# Design review: a minibinder for an Alteromonadaceae response regulatory domain

The target is a response regulatory domain-containing protein from Alteromonadaceae.

Target sequence: MGFNVLICDDSSLARKMARNNLPDGFADTVYEVSNGMDALEVLAHHTIDLVLLDLTMPVLDGLSVLSEIKCRQIEVFVIVISGDIQPLMQEKVMSLGALSFIEKPIKREALKTILCRFGFILPDTYQTAMAV

Starting binder sequence: MSAEELRRIFREAVEEVRREALAKGEATEEELARVEAEAREYFEAVIRAGYGDVEDYRGPENAREIFTGFFRMLIRKALQ

Structure prediction before any mutation:
Amino acid sequence: MGFNVLICDDSSLARKMARNNLPDGFADTVYEVSNGMDALEVLAHHTIDLVLLDLTMPVLDGLSVLSEIKCRQIEVFVIVISGDIQPLMQEKVMSLGALSFIEKPIKREALKTILCRFGFILPDTYQTAMAV
Amino acid sequence: MSAEELRRIFREAVEEVRREALAKGEATEEELARVEAEAREYFEAVIRAGYGDVEDYRGPENAREIFTGFFRMLIRKALQ
């Protein structure tokens, strides 16, 4: 089963890293935007299953995007990816309904673990071996 | 304790979403039964992998929201 993914980050390098760290065959379609306003535009016109969301963006920041998703009751899962791991910021992100929070730079194992944990992909023998 | 609580929350979330979908005529009972079986398979796999603590979901209310959202997502994908 493939998923529609939206990657929202103002850095083209960060978007490339996020895209490259998705498991093979996970995404049917990947949308990329560089600001929160464009993210909301994509969410309004396309069915998205998962958003990989940076907090620091021009025009409209990631916290504002999270707030709008919650307010508009958009049915989508959000994983926040941030270089700022302050506990208070993490608590705020989670209180706004994010599924999880990942520290930048995105590590392949961290994203895969979250996807397994929340049922997007099934655990396998490779996952078990890596957990040792 | 925590896995049993998560199973209860999961079952309640599935029942809520199932009832909504039937009331709206969005899916038949047979279609919902298939999607529910798939959702339960993913959920049990997560529990067996050791991720089945309520704290992994930041509490029972948040767990319920995640489970309802996940089941709605699977229904949407199965019907499209």
């Amino acid at each position: 089963m493939g998923f529609n993914v939206l990657i929202c980050d103002d850095s083209s390098l960060a978007r490339k890293m996020a895209r490259n760290n998705l498991p093979d065959g996970f995404a049917d379609t990947v949308y990329e935007v560089s600001n929160g306003m464009d993210a909301l535009e994509v969410l309004a016109h396309h069915t998205i299953d998962l958003v990989l969301l940076d907090l620091t963006m021009p025009v409209l920041d990631g916290l504002s995007v999270l707030s709008e998703i919650k307010c508009r009751q958009i049915e989508v899962f959000v994983i926040v990816i941030s270089g700022d791991i302050q506990p208070l910021m993490q608590e705020k992100v989670m209180s706004l309904g994010a599924l999880s929070f990942i520290e930048k730079p995105i590590k392949r194992e961290a994203l895969k673990t979250i996807l397994c944990r929340f049922g997007f992909i099934l655990p396998d023998t490779y996952q078990t071996a890596m957990a040792v | 304790m925590s896995a049993e609580e998560l199973r209860r929350i999961f079952r309640e979330a599935v029942e809520e979403v199932r009832r909504e979908a039937l009331a709206k005529g969005e899916a038949t009972e047979e279609e919902l039964a298939r999607v529910e079986a798939e959702a339960r398979e993913y959920f049990e796999a997560v529990i067996r992998a050791g991720y089945g603590d309520v704290e992994d979901y930041r509490g029972p209310e948040n767990a319920r929201e995640i489970f309802t959202g996940f089941f709605r997502m699977l229904i949407r994908k199965a019907l499209q």

Every structure and effect described here comes from computational prediction, and none rests on a binding measurement.

## Helices 2 and 3 of the binder

The first variant makes the substitution R48Y in the binder's helix 2, and it ranks better than the starting design. The arginine has no lasting contact with the target, whereas the tyrosine lies against target T125, Y126 and A129, on a helix near the C terminus. Binder Y42 also picks up a contact with target F120. A ring offers a broad, fairly rigid surface, which probably suits this uncharged patch better than a flexible, charged side chain does. This variant becomes the working design.

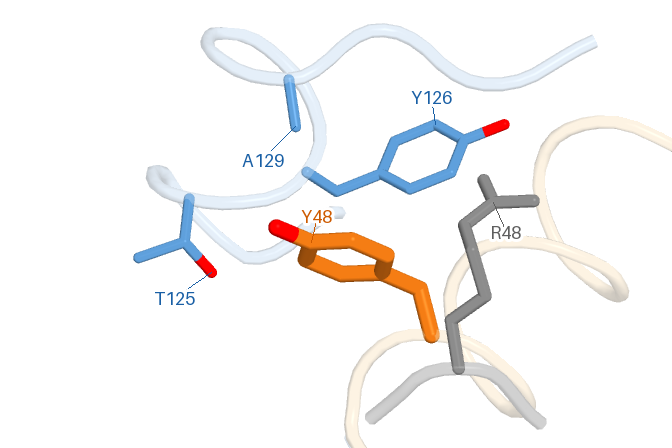
R48Y beside target T125, Y126 and A129, with the old side chain in gray, the new one in orange and the target's residues in blue. The close-ups each come from a single predicted structure, whose polar contacts are dashed; the text follows the consensus of the predictions, so the two can differ.

The next variant combines Y42M in helix 2 with T68Q and G69S in helix 3, and the set is expected to help. Binder Y42 rests against the target loop at G119, F120 and L122, while methionine only grazes G119 and F120. Position 68 has no stable contact with either side chain. At position 69, glycine hardly reaches target E75 and F77, but serine hydrogen-bonds to E75 and sits against F77. Binder D56 also gains contact with target R117.

A small hydroxyl beside a carboxylate is a plausible source of the gain, although the serine's effect cannot be separated from those of its companions. All three substitutions enter the working design.

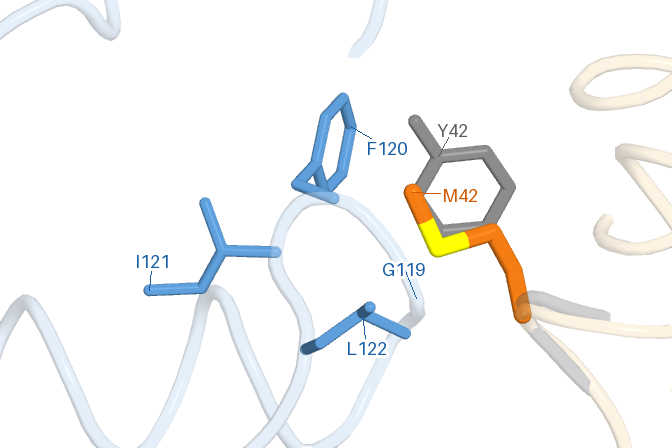
Y42M and the target loop residues G119, F120, I121 and L122.

## Around target R117, F118 and Y126

With V46S in helix 2 and Y51L and R58Q in the following loop, the ranking stays about the same. Serine keeps the valine's contact with target R117 and adds a hydrogen bond to its backbone. Leucine touches target C116 and R117, as the tyrosine does, and its own backbone hydrogen-bonds to R117. Glutamine takes over the arginine's contact with target M94.

Elsewhere, binder E41, M42 and S69 gain packing against target Y126, I121 and E75, respectively, while binder F70 loses target F120. The new hydrogen bonds bring no net advantage, perhaps because gains and losses cancel, and the substitutions are not kept.

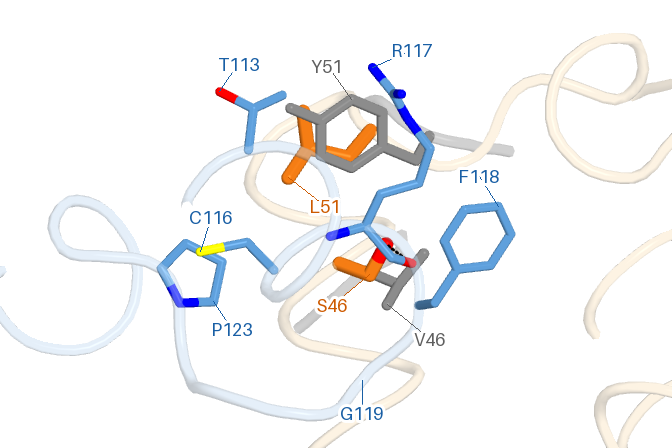
Y51L and V46S among target T113, C116, R117, F118, G119 and P123.

Y48L also leaves the ranking essentially level. In this comparison, tyrosine and leucine both lean on target Y126. The position therefore seems to need a sizeable nonpolar surface more than an aromatic ring or a hydroxyl in particular. The working design retains Y48.

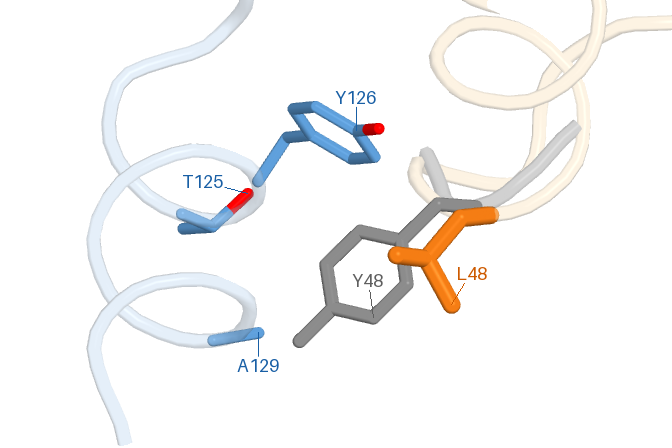
Y48L next to target T125, Y126 and A129.

Y57F, in the binder's loop, is expected to help. Both rings sit against target F118, and the substitution removes only the hydroxyl. Nearby, binder D56 trades its packing against target R117 for a hydrogen bond made through its own backbone, and binder A49 loses touch with target P123. A fully nonpolar ring may be more comfortable beside F118, or may let the loop settle differently; the contacts do not decide between these readings. F57 joins the working design.

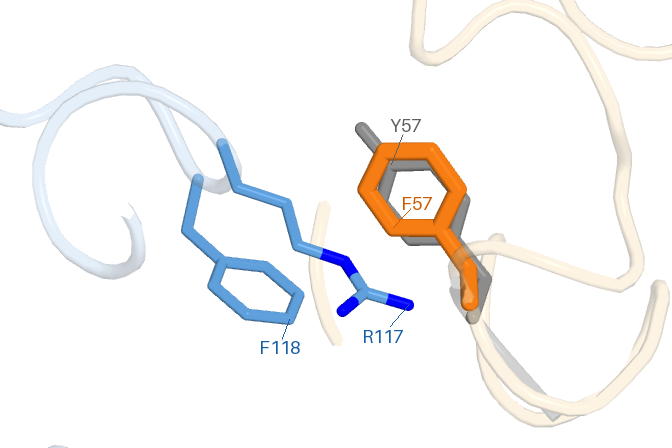
Y57F with target R117 and F118.

Made alone on this updated design, V46S ranks worse. Valine lies against target R117, whereas serine now supplies only a hydrogen bond to that residue's backbone. Binder M42 gains contact with target G119, and the backbone bond from binder D56 to R117 disappears.

An arginine has a long hydrocarbon stretch below its charged tip, and covering it with valine may be worth more than a polar bond that competes with water. In the earlier, neutral combination, serine still kept that packing. V46 stays.

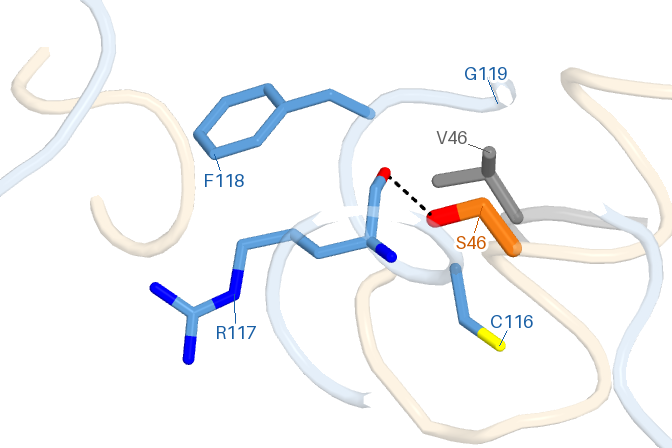
V46S near target C116, R117, F118 and G119.

## The binder's loop and helix 3

A variant carrying Y51L in the loop, with N62R and I66V in helix 3, ranks far worse. Leucine reaches target C116 as well as R117, which the tyrosine already touches. R62 hydrogen-bonds to the backbone of target A98, where asparagine has no regular partner. Binder I66 spans target L99 and F118, but valine, one carbon shorter, holds only L99.

Binder Y48 also loses target T125, and binder D56 exchanges its backbone bond to R117 for packing and a salt bridge with the same residue. Thinner hydrophobic coverage of F118 could contribute to the drop, but this variant cannot apportion it. None of the three is retained.

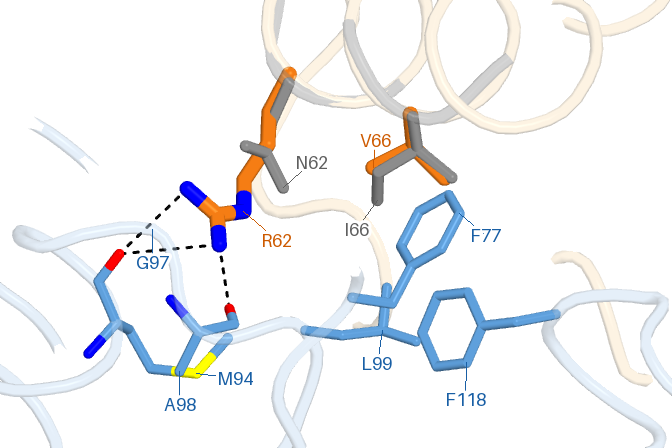
I66V and N62R facing target F77, M94, G97, A98, L99 and F118.

Y51L by itself is expected to hurt, though less than the trio. Leucine again touches target C116 and R117, binder D56 again switches to packing and a salt bridge with R117, and binder Y48 again leaves T125. Binder A49 regains target P123.

The added contacts do not make up for replacing the tyrosine, whose flat ring may suit R117 or support the loop better. The effect may depend on context, since the neutral combination made before Y57F also contained L51. The milder loss here suggests that N62R, I66V or both deepen the trio's decline. Y51 remains in place.

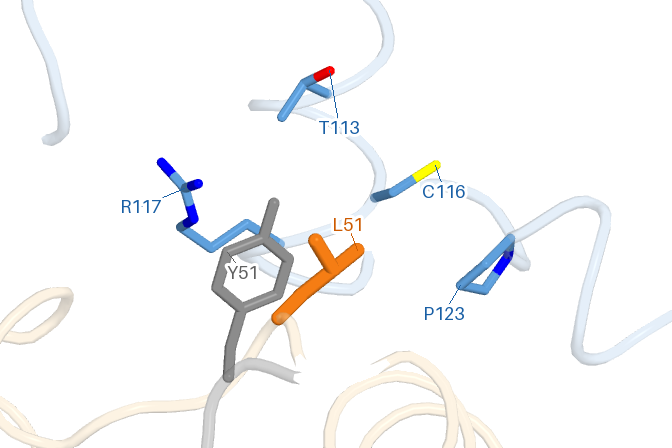
Y51L alongside target T113, C116, R117 and P123.

In helix 3, R72Y ranks worse. The arginine only brushes target E75, and the tyrosine finds no consistent partner. So little contact changes that the explanation is uncertain, but a positive charge near a glutamate can be useful even without a close salt bridge. The working design keeps R72.

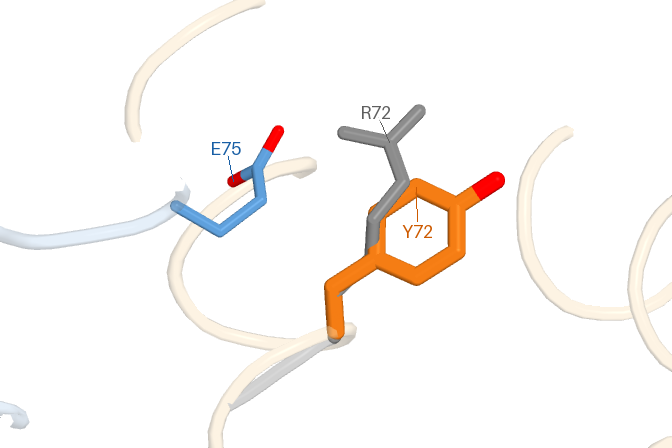
R72Y and target E75.

Combining R58Q with N62R and I66V is expected to hurt. Glutamine only skims target M94, against which the arginine rests. R62 hydrogen-bonds to the target backbone at A98 and L99, while V66 again keeps L99 and gives up F118. The backbone bond from binder D56 to target R117 is lost as well.

Both variants containing R62 and V66 thus fall behind despite new hydrogen bonds. Reduced nonpolar packing is a reasonable suspect, but neither substitution is tested alone. This set is also dropped.

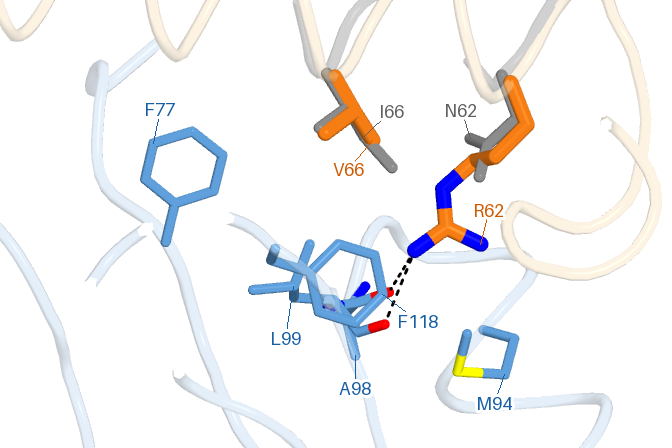
I66V and N62R with target F77, M94, A98, L99 and F118.

The loop substitution G52I ranks worse. Neither glycine nor isoleucine holds a contact with the target, and the one interface change is the loss of binder D56's backbone bond to target R117. Glycine can adopt backbone angles that a β-branched residue resists, so the cost may lie in the shape of the binder's own loop. G52 is kept.

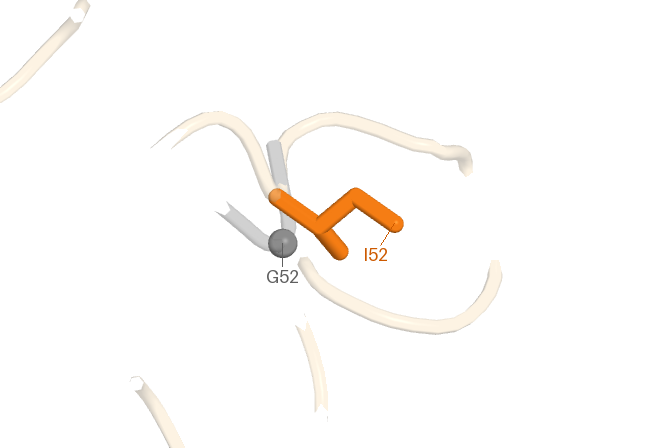
G52I, with no target residue close enough to be drawn.

## From target Y126 to the N terminus

Y48R, which restores the starting residue, is expected to hurt. The tyrosine covers target T125 and Y126, while arginine reaches only Y126. Binder A45 loses its own contact with Y126, and the backbone bond from binder D56 to R117 goes too. Together with the first variant and the level result for leucine, this points to a preference for a bulky, uncharged side chain. Y48 remains.

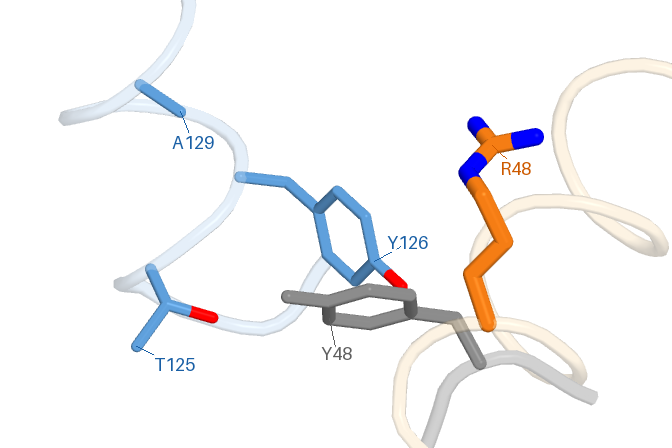
Y48R against target T125, Y126 and A129.

Near the end of binder helix 3, K77Y ranks far worse. The lysine lies along target M1, F3 and D49, hydrogen-bonds to the backbone of G2 and forms a salt bridge with D49. Tyrosine preserves the packing and the bond to G2, but can offer D49 only a neutral hydrogen bond. With the partners otherwise the same, the lost charge pairing is the likeliest cause, though the ring's bulk could also matter. The lysine stays.

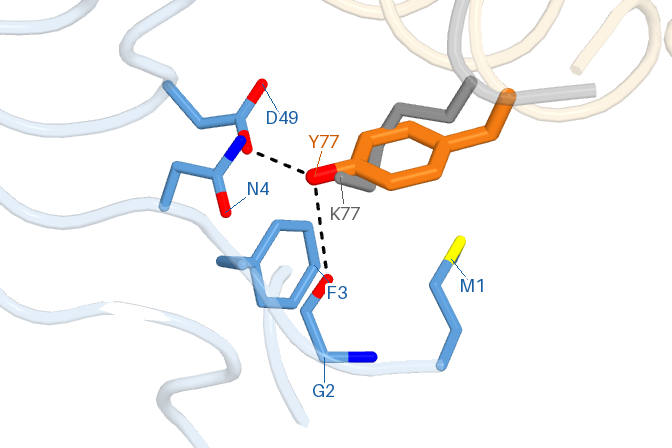
K77Y among target M1, G2, F3, N4 and D49.

## Beside target M94, Y126 and the G119 loop

R58Y, in the binder's loop, is expected to hurt badly. Arginine rests against target M94, but with tyrosine the prediction yields no reliable arrangement, so there are no new contacts to interpret. A rigid ring may fit poorly where a flexible chain can adapt, which would be consistent with glutamine being tolerated in one earlier combination. R58 is retained.

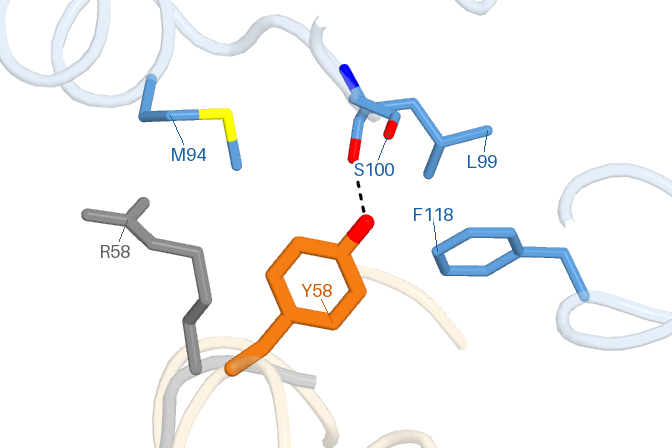
R58Y near target M94, L99, S100 and F118.

E44A in helix 2 makes no appreciable difference to the ranking. Glutamate and alanine both make only glancing contact with target Y126, as suits a position at the rim of the interface. The backbone bond from binder D56 to target R117 vanishes here without a penalty, so its loss alone is a weak explanation for the declines in other variants. The working design keeps E44.

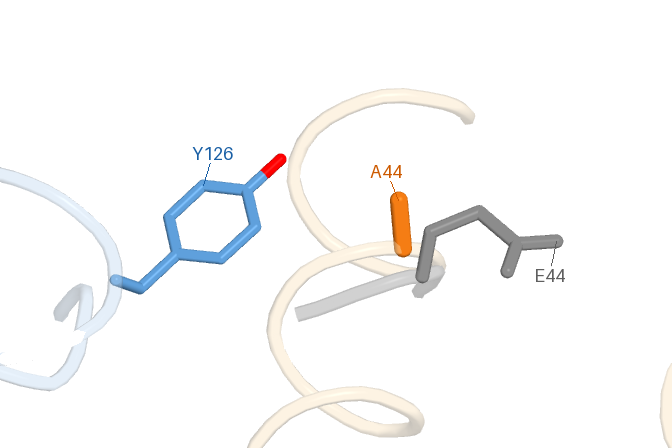
E44A beside target Y126.

F70L in helix 3 ranks worse. Phenylalanine stretches across target F77, G119 and F120, whereas leucine touches only F77. Both are hydrophobic, so the ring's reach and flat shape probably matter, letting it lie over the glycine and meet the aromatic residues around it. F70 stays.

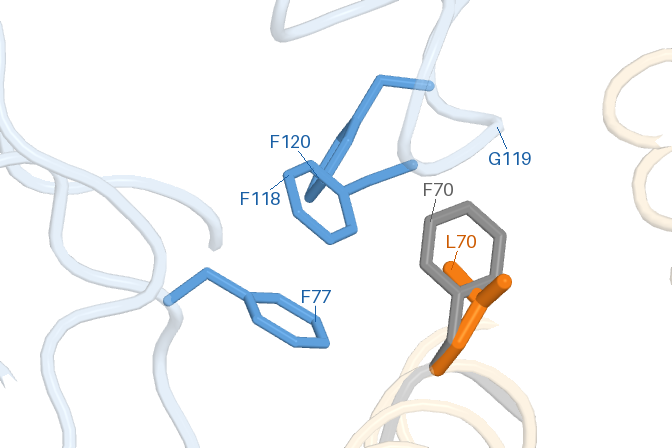
F70L with target F77, F118, G119 and F120.

## The resulting design

The best design overall is the working design as it stands after Y57F, carrying Y42M, R48Y, Y57F, T68Q and G69S. It ranks far better than the start, and its interface is predicted with confidence.

Final binder sequence: MSAEELRRIFREAVEEVRREALAKGEATEEELARVEAEAREMFEAVIYAGYGDVEDFRGPENAREIFQSFFRMLIRKALQ

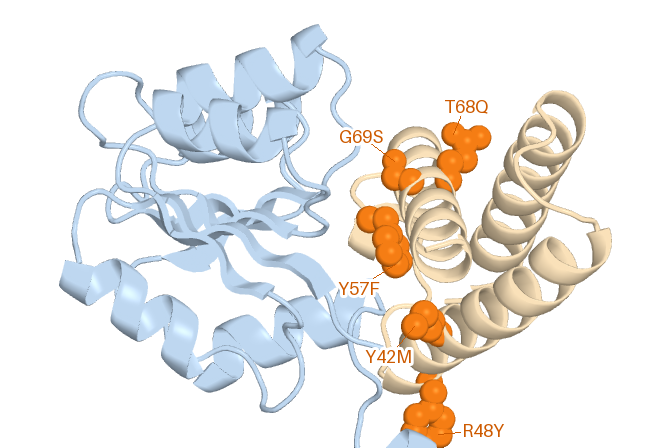
The whole final complex, with the target in pale blue, the binder in pale orange and the side chains that differ from the start as orange spheres.

## What the target wants from a binder

The predictions favor a well-filled hydrophobic center with positive charge beside target D49. In helix 3, that means a large ring at binder position 70 over target F77, G119 and F120, and lysine at 77 paired with D49. Binder M73, L74 and R76 also contact this region but are never varied. I66 against target L99 and F118, and S69 bonded to target E75, are worth keeping, though the evidence for both comes only from combined substitutions.

Along helix 2 and the loop, the predictions favor tyrosine or leucine at binder position 48 against target Y126, V46 and Y51 against target R117, and F57 against target F118. They also favor keeping R58 beside target M94, R72 near target E75 and G52 in the loop, while position 44 tolerates alanine.

The changes predicted to be unfavorable are tyrosine in place of binder K77, R58 or R72, arginine at 48, isoleucine at 52, and smaller side chains that give up nonpolar coverage. An extra hydrogen bond is not, by itself, a reason to expect tighter binding to this target.